A glutamate at the end of a helix marks this site, offering a charge beside a patch of small alanine side chains. It belongs to the target, the YcgL domain-containing protein DFR30_0447 from Gammaproteobacteria. The binder is an antibody Fv.

Target sequence: MRMQCLVYKSLRQFDYYLFVKKGEDMERVPDALKTLLGNLEFVTDVELHDQRKLAQADVVEVMAQIEAEGYYLQMPPRQGLDHDIS

Starting design: VH: EVQLVQSGAEVKKPGESLKISCKGSGYTFTSYRIGWVRQMPGKGLEWMGIIYPRVSFTRYSPSFQGQVTISADKSISTAYLQWSSLKASDTAMYYCARAINEGGYLPVFEYWGQGTLVTVSS VL: QSVLTQPPSVSGAPGQRVTISCTGSSSNIGDGNYVHWYQQLPGTAPKLLIYGNNNRPSGVPDRFSGSKSGTSASLAITGLQSEDEADYYCQSSSLYRPTAVFGGGTKLTVL

In silico complex, binder last:
């Protein structure tokens, strides 16, 4: 299983990164979320696959969320607690 | 017309397994997420988790992670809630509910099943 | 333990206006979250009343309205009627994760 993603960072919410599926781009990202994140700066494209390690999340779950919701939002870890997607 | 029809009431003993069902009709089952909500006798609503059947994506409330299994069978338009070993504290009404398909508000539950009463007693 | 706090009960006379509060935190009602409201008549499943802070689904009378400010939300019911006697639940959802948190519920009594 492989997924080509575009990664953006929020200029309003520091250290927030938005992953979207390449081709769908921002079409399934809620307008309210775009407003909350403010201006987005493109960072990179990336290929996600089941052997790739992500620091804060299980990559298979991230890909499944992008398929289901159209995006995945990586947030900075909270001090002393980790509020990962799982 | 959209309907969620749940399986019938269950009377079980502690330690037994149970799988209850929620069958959706009148819509494209794989296009909408299904949530499960517990209501203990005389208590409020508690969100247990949600499934998106198209991709079998599930998310659990932290209170229920590892306590139940949420699943779906797309071929028969049915979602499930399952326990491997029931406890007396699992005695409750269990609702399934279909989330609206409007971005940004999810999950929010527009259509609800009639509920399945599960009674667990020795 | 994200808890949305609702008053246990409220009451009003027919024709009056009542409000039901739902108080939380920045993580469950603040920015990036939406509040929804459900009505549960005795012995029945919940019914969606308000979603996305202030939207009414089709078939819900306009005497029901919702609002959100800061870390609190409110359901207002005007022109109170005897059939409004029910339990009311707020529920938050997050733009960040597909999660939900319910409030403890409020019993509305129509005098």
């Amino acid at each position: 299983m492989r997924m080509q993603c575009l990664v953006y960072k929020s200029l309003r919410q520091f250290d927030y990164y938005l992953f979207v599926k390449k081709g769908e781009d921002m079409e399934r990202v809620p307008d309210a979320l775009k407003t909350l994140l403010g201006n987005l700066e493109f960072v990179t494209d990336v290929e996600l696959h089941d052997q790739r390690k992500l620091a804060q999340a299980d990559v298979v779950e991230v890909m499944a969320q992008i398929e289901a919701e159209g995006y995945y939002l990586q947030m900075p870890p909270r001090q002393g607690l980790d509020h990962d997607i799982s | 017309e959209v309907q969620l029809v749940q399986s019938g009431a269950e009377v079980k003993k502690p330690g037994e397994s149970l799988k209850i069902s929620c069958k959706g009709s009148g819509y494209t089952f794989t296009s909408y997420r299904i949530g499960w909500v517990r209501q203990m006798p005389g208590k409020g609503l508690e969100w247990m988790g949600i499934i998106y059947p198209r991709v079998s994506f599930t998310r659990y409330s932290p209170s229920f992670q590892g306590q139940v299994t949420i699943s779906a069978d797309k071929s028969i338009s049915t979602a499930y809630l399952q326990w491997s070993s029931l406890k007396a504290s699992d005695t409750a009404m269990y609702y399934c509910a279909r989330a609206i398909n409007e971005g940004g508000y999810l999950p929010v539950f527009e259509y609800w099943g009639q509920g399945t009463l599960v009674t667990v007693s020795s | 333990q994200s808890v949305l706090t609702q008053p246990p009960s409220v009451s009003g006379a027919p024709g009056q206006r009542v409000t039901i509060s739902c108080t939380g935190s920045s993580s469950n009602i603040g920015d990036g979250n939406y509040v929804h409201w459900y009505q549960q008549l005795p012995g029945t499943a919940p019914k969606l009343l308000i979603y996305g802070n202030n939207n009414r689904p089709s078939g819900v009378p306009d005497r029901f309205s919702g609002s959100k400010s800061g870390t609190s939300a409110s359901l207002a019911i005007t022109g109170l009627q005897s059939e409004d006697e029910a339990d009311y639940y707020c529920q938050s959802s997050s733009l960040y994760r597909p999660t939900a948190v319910f409030g403890g519920g409020t019993k509305l009594t129509v005098l």

Every structure and every change in binding described here is computed by a model, not measured. Numbering is sequential along each chain, not by an antibody scheme. Binder residues are labelled heavy-chain or light-chain, and unlabelled ones belong to the target. Each trial is compared with the working design, the best so far.

## Trial 1

Heavy-chain Phe57, in CDR-H2, lies against Ala64, Gln65 and Ala68 on the target helix. What does heavy-chain p.Phe57Thr do?

Prediction: The mutation is predicted to be harmful and is dropped. The model cannot place this variant reliably, but threonine is probably too small to cover the helix as the ring does.

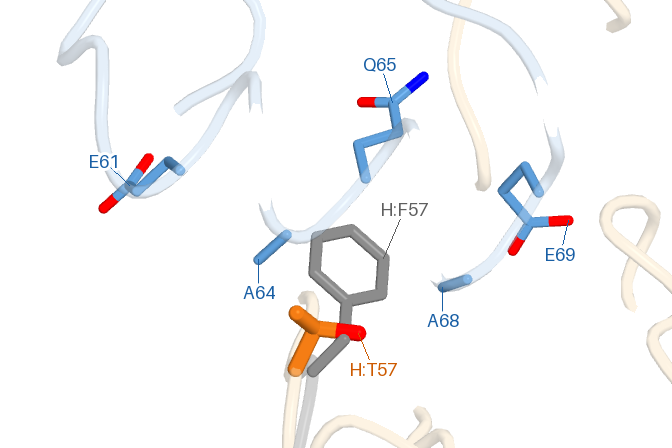
Heavy-chain p.Phe57Thr is overlaid on the earlier pose, with the old side chain gray, the new one orange and target residues, including Ala64, Gln65 and Ala68, blue. The close-ups each come from a single predicted structure, whose polar contacts are dashed; only those that persist from model to model count as bonds in the text.

## Trial 2

Heavy-chain Val55, in CDR-H2, touches Glu67 and Ala68, while heavy-chain Asn101, in CDR-H3, has no lasting target contact. How does heavy-chain p.Val55Phe/p.Asn101Lys fare?

Prediction: The pair is predicted to be harmless but no better, so the working design stands. The phenylalanine meets the same two residues, and heavy-chain Arg33 loses its hydrogen bond to the Ala68 backbone. In this pose the ring seems to find little new surface.

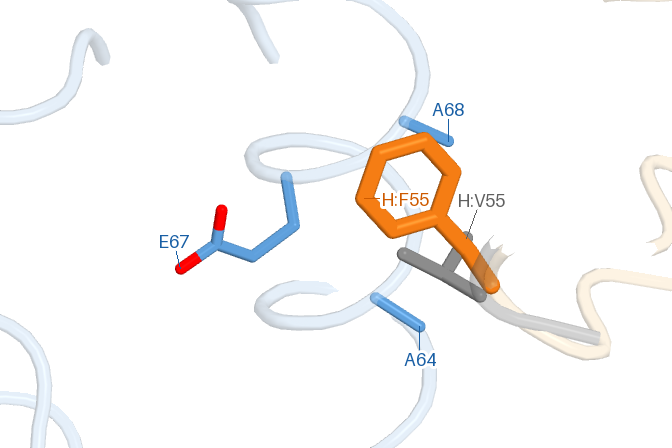
Heavy-chain p.Val55Phe is shown beside Ala64, Glu67 and Ala68.

## Trial 3

Heavy-chain Phe57 covers the helix, while light-chain Arg97, in CDR-L3, touches Ile85 and hydrogen-bonds to the Leu73 backbone. What follows from heavy-chain p.Phe57Trp / light-chain p.Arg97Tyr?

Prediction: This variant is a poorer predicted binder and is set aside. Its placement is uncertain. Tryptophan may be too bulky, or tyrosine may miss the backbone bond, and the two effects cannot be separated.

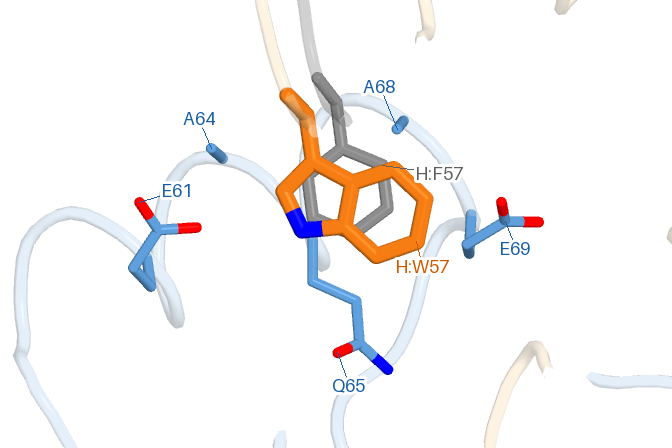
Heavy-chain p.Phe57Trp appears with Ala64, Gln65 and Ala68.

## Trial 4

Heavy-chain Val55 meets Glu67 and Ala68, and light-chain Tyr96, in CDR-L3, rests against Tyr16, Leu73 and Met75. What happens with heavy-chain p.Val55Arg / light-chain p.Tyr96Ile?

Prediction: Predicted affinity falls, and neither mutation is kept. No dependable pose emerges, so a poorly placed charge and the loss of a broad ring are only possible causes.

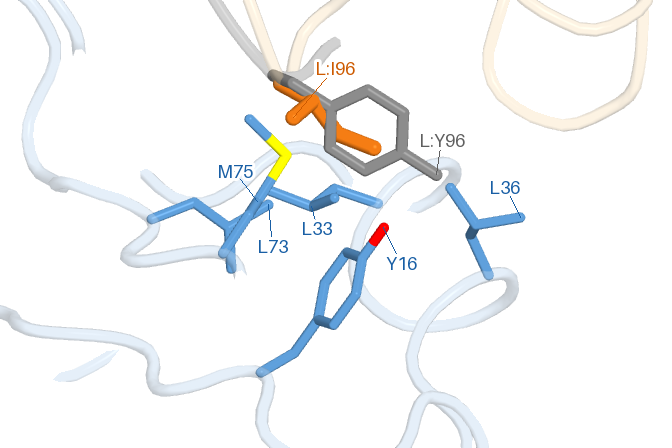
Light-chain p.Tyr96Ile is overlaid on the earlier pose near Tyr16, Leu73 and Met75.

## Trial 5

Heavy-chain Val55 still sits against Glu67 and Ala68. What does heavy-chain p.Val55Phe do alone?

Prediction: It is predicted to boost binding and enters the working design. The binder shifts, and the ring reaches Met1, Met63, Ala64 and Glu67. Heavy-chain Tyr52 gains contact with Ala64 and Glu67, and heavy-chain Arg54 with Met1.

Flexible methionines fit well around aromatic rings, which probably outweighs the hydrogen bonds to the target backbone that heavy-chain Arg33 and light-chain Arg97 lose. The lysine in trial 2 apparently cancels this benefit, though it has no steady contact to explain why.

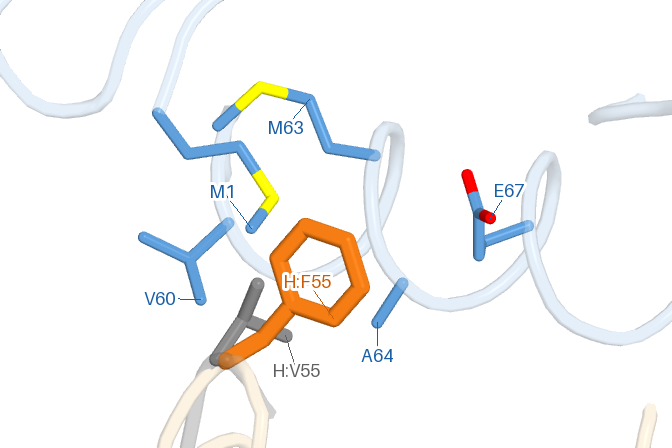
Heavy-chain p.Val55Phe is shown among Met1, Met63, Ala64 and Glu67, with the old binder overlaid on the new pose.

## Trial 6

Light-chain Tyr34, in CDR-L1, grazes Pro30 and Ala32. Light-chain Leu95, in CDR-L3, contacts Pro30, Ala32 and Leu33, and its backbone hydrogen-bonds to Tyr71. How does light-chain p.Tyr34Phe/p.Leu95Ile compare?

Prediction: The pair is inferior by the score and is discarded. With no trustworthy pose, contacts cannot explain this. Either the missing hydroxyl or isoleucine's branching near the backbone could be responsible.

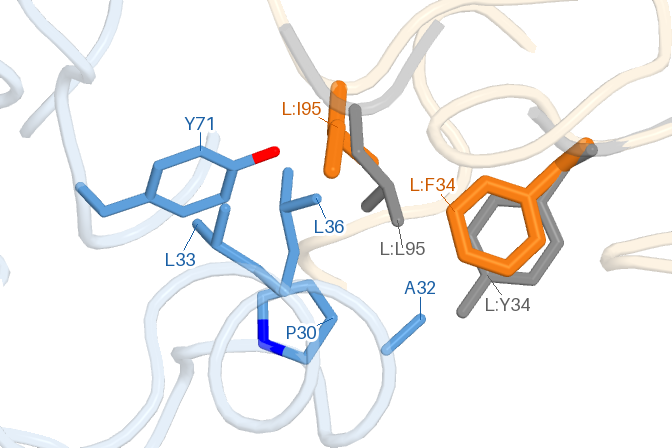
Light-chain p.Tyr34Phe/p.Leu95Ile is drawn with Pro30, Ala32, Leu33 and Tyr71.

## Trial 7

Heavy-chain Arg33, in CDR-H1, touches Ala68 and forms a salt bridge with Glu69. Heavy-chain Phe57 now lies on Glu61 and Ala64. What comes of heavy-chain p.Arg33Tyr/p.Phe57Tyr?

Prediction: Predicted affinity rises, and both mutations are carried forward. Heavy-chain Tyr33 lies against Ala68 and Glu69 and hydrogen-bonds to the latter. Heavy-chain Tyr57 keeps the ring's contacts and adds hydrogen bonds to Glu61 and Gln65. Further hydrogen bonds link heavy-chain Tyr52 to Glu67 and light-chain Arg97 to Tyr72.

Tyrosine plausibly suits this helix because its ring covers alanines while its hydroxyl reaches their polar neighbours. Neither mutation can take the credit alone.

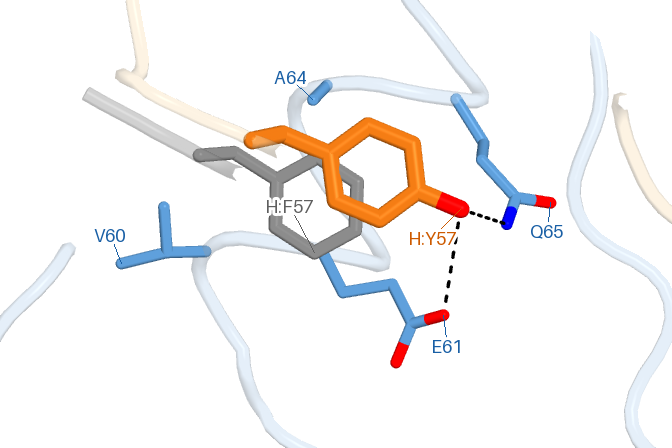
Heavy-chain p.Phe57Tyr is shown with Glu61, Ala64 and Gln65.

## Trial 8

Light-chain Gly32, in CDR-L1, only brushes Leu36, and light-chain Thr99, in CDR-L3, has no consistent target partner. What is the effect of light-chain p.Gly32Leu/p.Thr99Ser?

Prediction: The pair is predicted to be helpful and joins the working design. The leucine settles against Leu36 and Met75, and light-chain Tyr96 picks up Gly80. The serine makes no steady contact. Added hydrophobic burial is the likely reason, although the leucine is not tested alone.

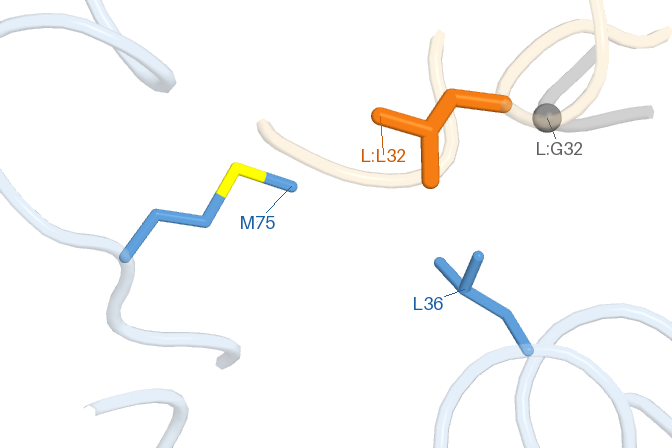
Light-chain p.Gly32Leu appears beside Leu36 and Met75.

## Trial 9

Heavy-chain Ser31, in CDR-H1, skims Glu67. Heavy-chain Tyr52, in CDR-H2, covers Ala64, Glu67 and Ala68 and hydrogen-bonds to Glu67. Where does heavy-chain p.Ser31Leu/p.Tyr52Phe lead?

Prediction: It is predicted to diminish binding and is not kept. The leucine hardly reaches Glu67, and the phenylalanine preserves the packing without the hydrogen bond. Light-chain Tyr96 also leaves Gly80. The lost hydroxyl is a plausible cause, but it is not isolated.

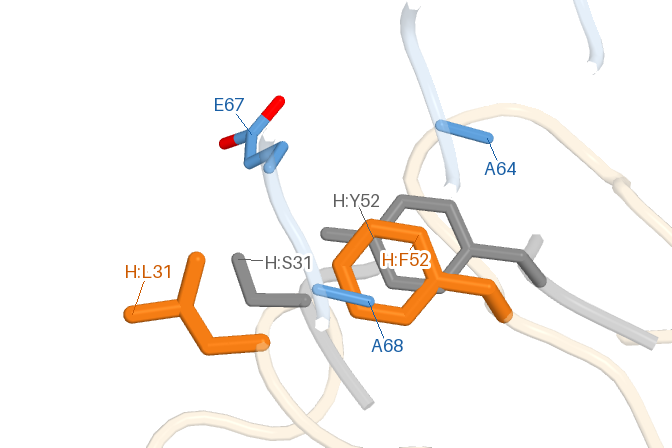
Heavy-chain p.Ser31Leu/p.Tyr52Phe is drawn with Ala64, Glu67 and Ala68.

## Trial 10

Heavy-chain Tyr52 lies on the helix and bonds to Glu67, whereas light-chain Asn28, in CDR-L1, has no stable target contact. How does heavy-chain p.Tyr52Met / light-chain p.Asn28Val perform?

Prediction: The result is a far poorer predicted binder, and the working design stays. Methionine touches Ala64, Glu67 and Ala68 but cannot donate the hydrogen bond. Heavy-chain Tyr33 loses its bond to Glu69 and heavy-chain Leu106 leaves Ala68, although the backbone of heavy-chain Asn101 gains a bond to Arg28. A loosened hold on the helix seems likely, and the valine might also disturb its own loop.

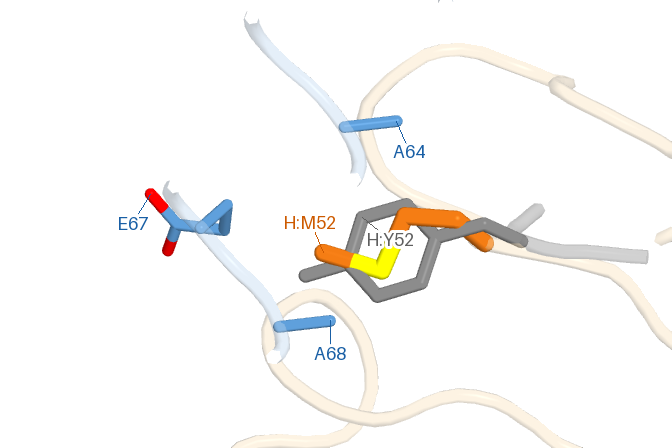
Heavy-chain p.Tyr52Met is shown against Ala64, Glu67 and Ala68.

## Trial 11

Heavy-chain Arg54, in CDR-H2, contacts Met1 and forms a salt bridge with Glu67. Light-chain Pro98, in CDR-L3, rests on Gln65. What does heavy-chain p.Arg54Ser / light-chain p.Pro98Gln bring?

Prediction: Predicted affinity falls sharply, so both are dropped. The serine scarcely reaches Met1 or Glu67, while the glutamine hydrogen-bonds to Gln65. The binder shifts and gains some contacts, but heavy-chain Tyr33 and heavy-chain Tyr57 lose their bonds to Glu69 and Glu61, respectively. Losing the salt bridge, proline's rigidity or both may account for this.

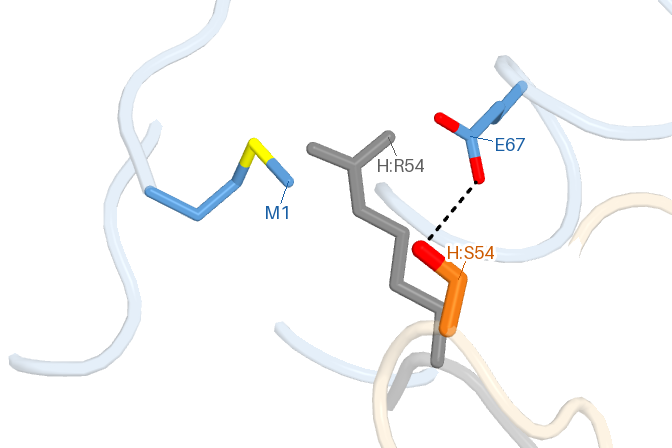
Heavy-chain p.Arg54Ser appears with Met1 and Glu67.

## Trial 12

Light-chain Tyr96 now spans Leu73, Met75 and Gly80. What happens with light-chain p.Tyr96Asp?

Prediction: The mutation is predicted to be harmful and is left out. Aspartate still meets Leu73 and Met75 but misses Gly80. A short, charged side chain probably pays to shed water beside these hydrophobic residues and gains little in return.

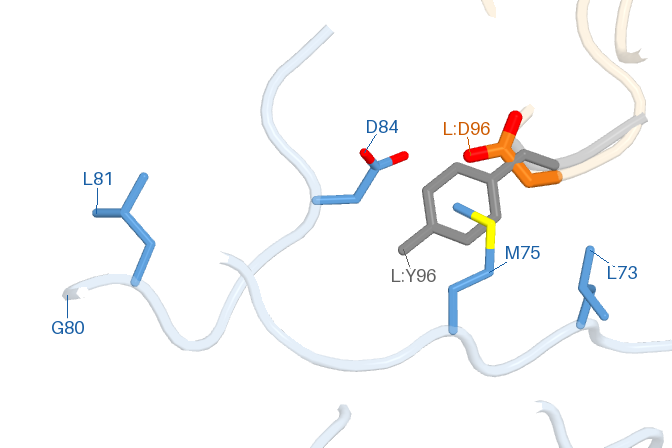
Light-chain p.Tyr96Asp is shown near Leu73, Met75, Gly80 and Asp84.

## Trial 13

Heavy-chain Leu106, in CDR-H3, leans on Ala68 and Glu69. How does heavy-chain p.Leu106Arg fare?

Prediction: By the score it is inferior, and the leucine stays. Arginine touches Glu69 without forming a salt bridge and gives up Ala68. Heavy-chain Tyr52 also loses Ala64, and heavy-chain Arg54 loses Met1. Compact nonpolar packing seems more useful here than an opposite charge near the glutamate.

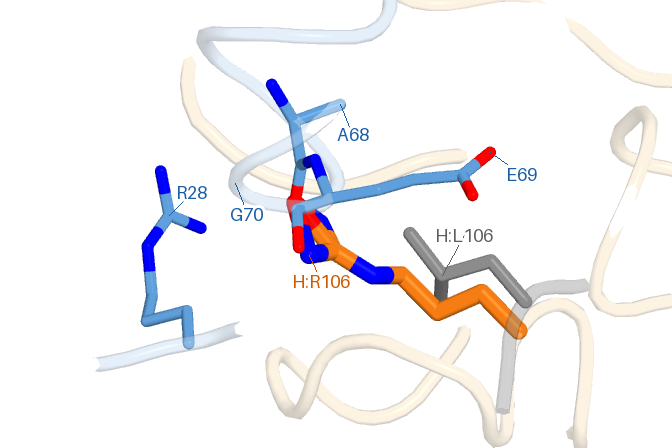
Heavy-chain p.Leu106Arg is drawn with Arg28, Ala68 and Glu69.

## Trial 14

Light-chain Leu95 touches Pro30 and bonds through its backbone to Tyr71. Light-chain Arg97 now forms a salt bridge with Glu61 and hydrogen-bonds to Tyr72 and the Leu73 backbone. What does light-chain p.Leu95Phe/p.Arg97Tyr do?

Prediction: The pair is predicted to diminish binding greatly and is rejected. The phenylalanine keeps the backbone bond but moves to Ala32 and Leu33, and the tyrosine touches only Asp84. Heavy-chain hydrogen bonds to Glu69 and Glu61 also vanish. Losing the arginine's link between helix and strand is a likely cause, though the phenylalanine may contribute.

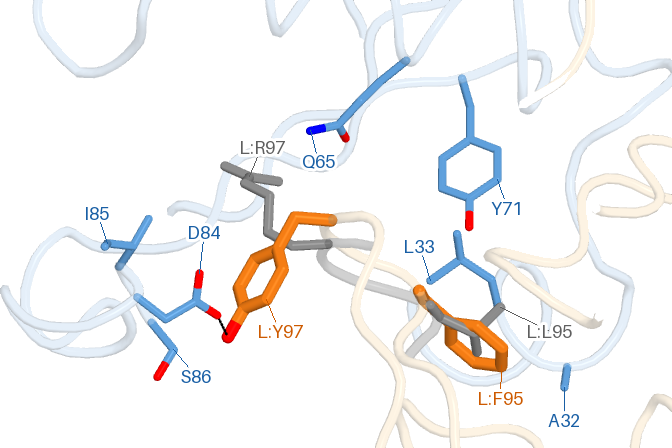
Light-chain p.Leu95Phe/p.Arg97Tyr appears with Ala32, Leu33, Tyr71 and Asp84.

## Trial 15

Heavy-chain Gly103, in CDR-H3, lightly touches Arg28, Pro30, Ala68 and Glu69, while light-chain Arg97 engages Glu61, Tyr72 and Leu73. What results from heavy-chain p.Gly103Ala / light-chain p.Arg97Thr?

Prediction: This is a much poorer predicted binder, and neither mutation is retained. The alanine rests against Arg28 and Glu69, but the threonine only grazes Glu61 and Gln65. Heavy-chain Tyr33 loses its bond to Glu69. Short, neutral threonine probably cannot replace the arginine's network, and the added methyl near Glu69 might also interfere.

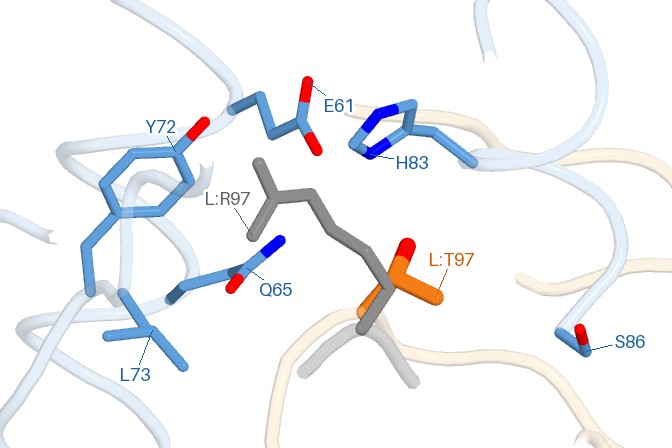
Light-chain p.Arg97Thr is shown with Glu61, Gln65, Tyr72 and Leu73.

## The final design

The best design combines heavy-chain p.Arg33Tyr/p.Val55Phe/p.Phe57Tyr with light-chain p.Gly32Leu/p.Thr99Ser. It is a far better predicted binder than the start, with an interface modelled at moderate confidence.

Final design: VH: EVQLVQSGAEVKKPGESLKISCKGSGYTFTSYYIGWVRQMPGKGLEWMGIIYPRFSYTRYSPSFQGQVTISADKSISTAYLQWSSLKASDTAMYYCARAINEGGYLPVFEYWGQGTLVTVSS VL: QSVLTQPPSVSGAPGQRVTISCTGSSSNIGDLNYVHWYQQLPGTAPKLLIYGNNNRPSGVPDRFSGSKSGTSASLAITGLQSEDEADYYCQSSSLYRPSAVFGGGTKLTVL

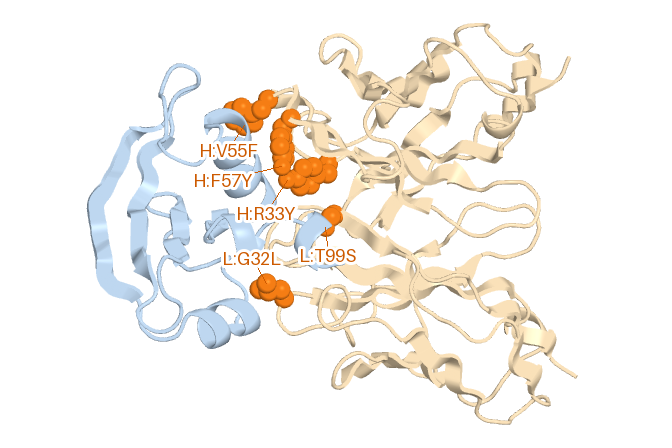
The whole final complex shows the target in pale blue and the binder in pale orange, with side chains that differ from the start as orange spheres.

Along the target helix, the predictions favor rings that cover the alanines and hydrogen-bond to their neighbours: heavy-chain Tyr33 to Glu69, heavy-chain Tyr52 to Glu67, and heavy-chain Tyr57 to Glu61 and Gln65. They favor arginine where it makes a salt bridge, as heavy-chain Arg54 does with Glu67 and light-chain Arg97 with Glu61.

Around these, the predictions favor nonpolar packing: heavy-chain Phe55 by Met1 and Met63, heavy-chain Leu106 on Ala68, light-chain Leu32 on Leu36 and Met75, light-chain Leu95 on Pro30, and light-chain Tyr96 over Leu73 and Met75.

Single mutations argue against threonine at heavy-chain position 57, arginine at heavy-chain position 106 and aspartate at light-chain position 96. Paired mutations suggest, less certainly, that a design should also avoid removing the hydroxyl of heavy-chain Tyr52 or either salt-bridging arginine.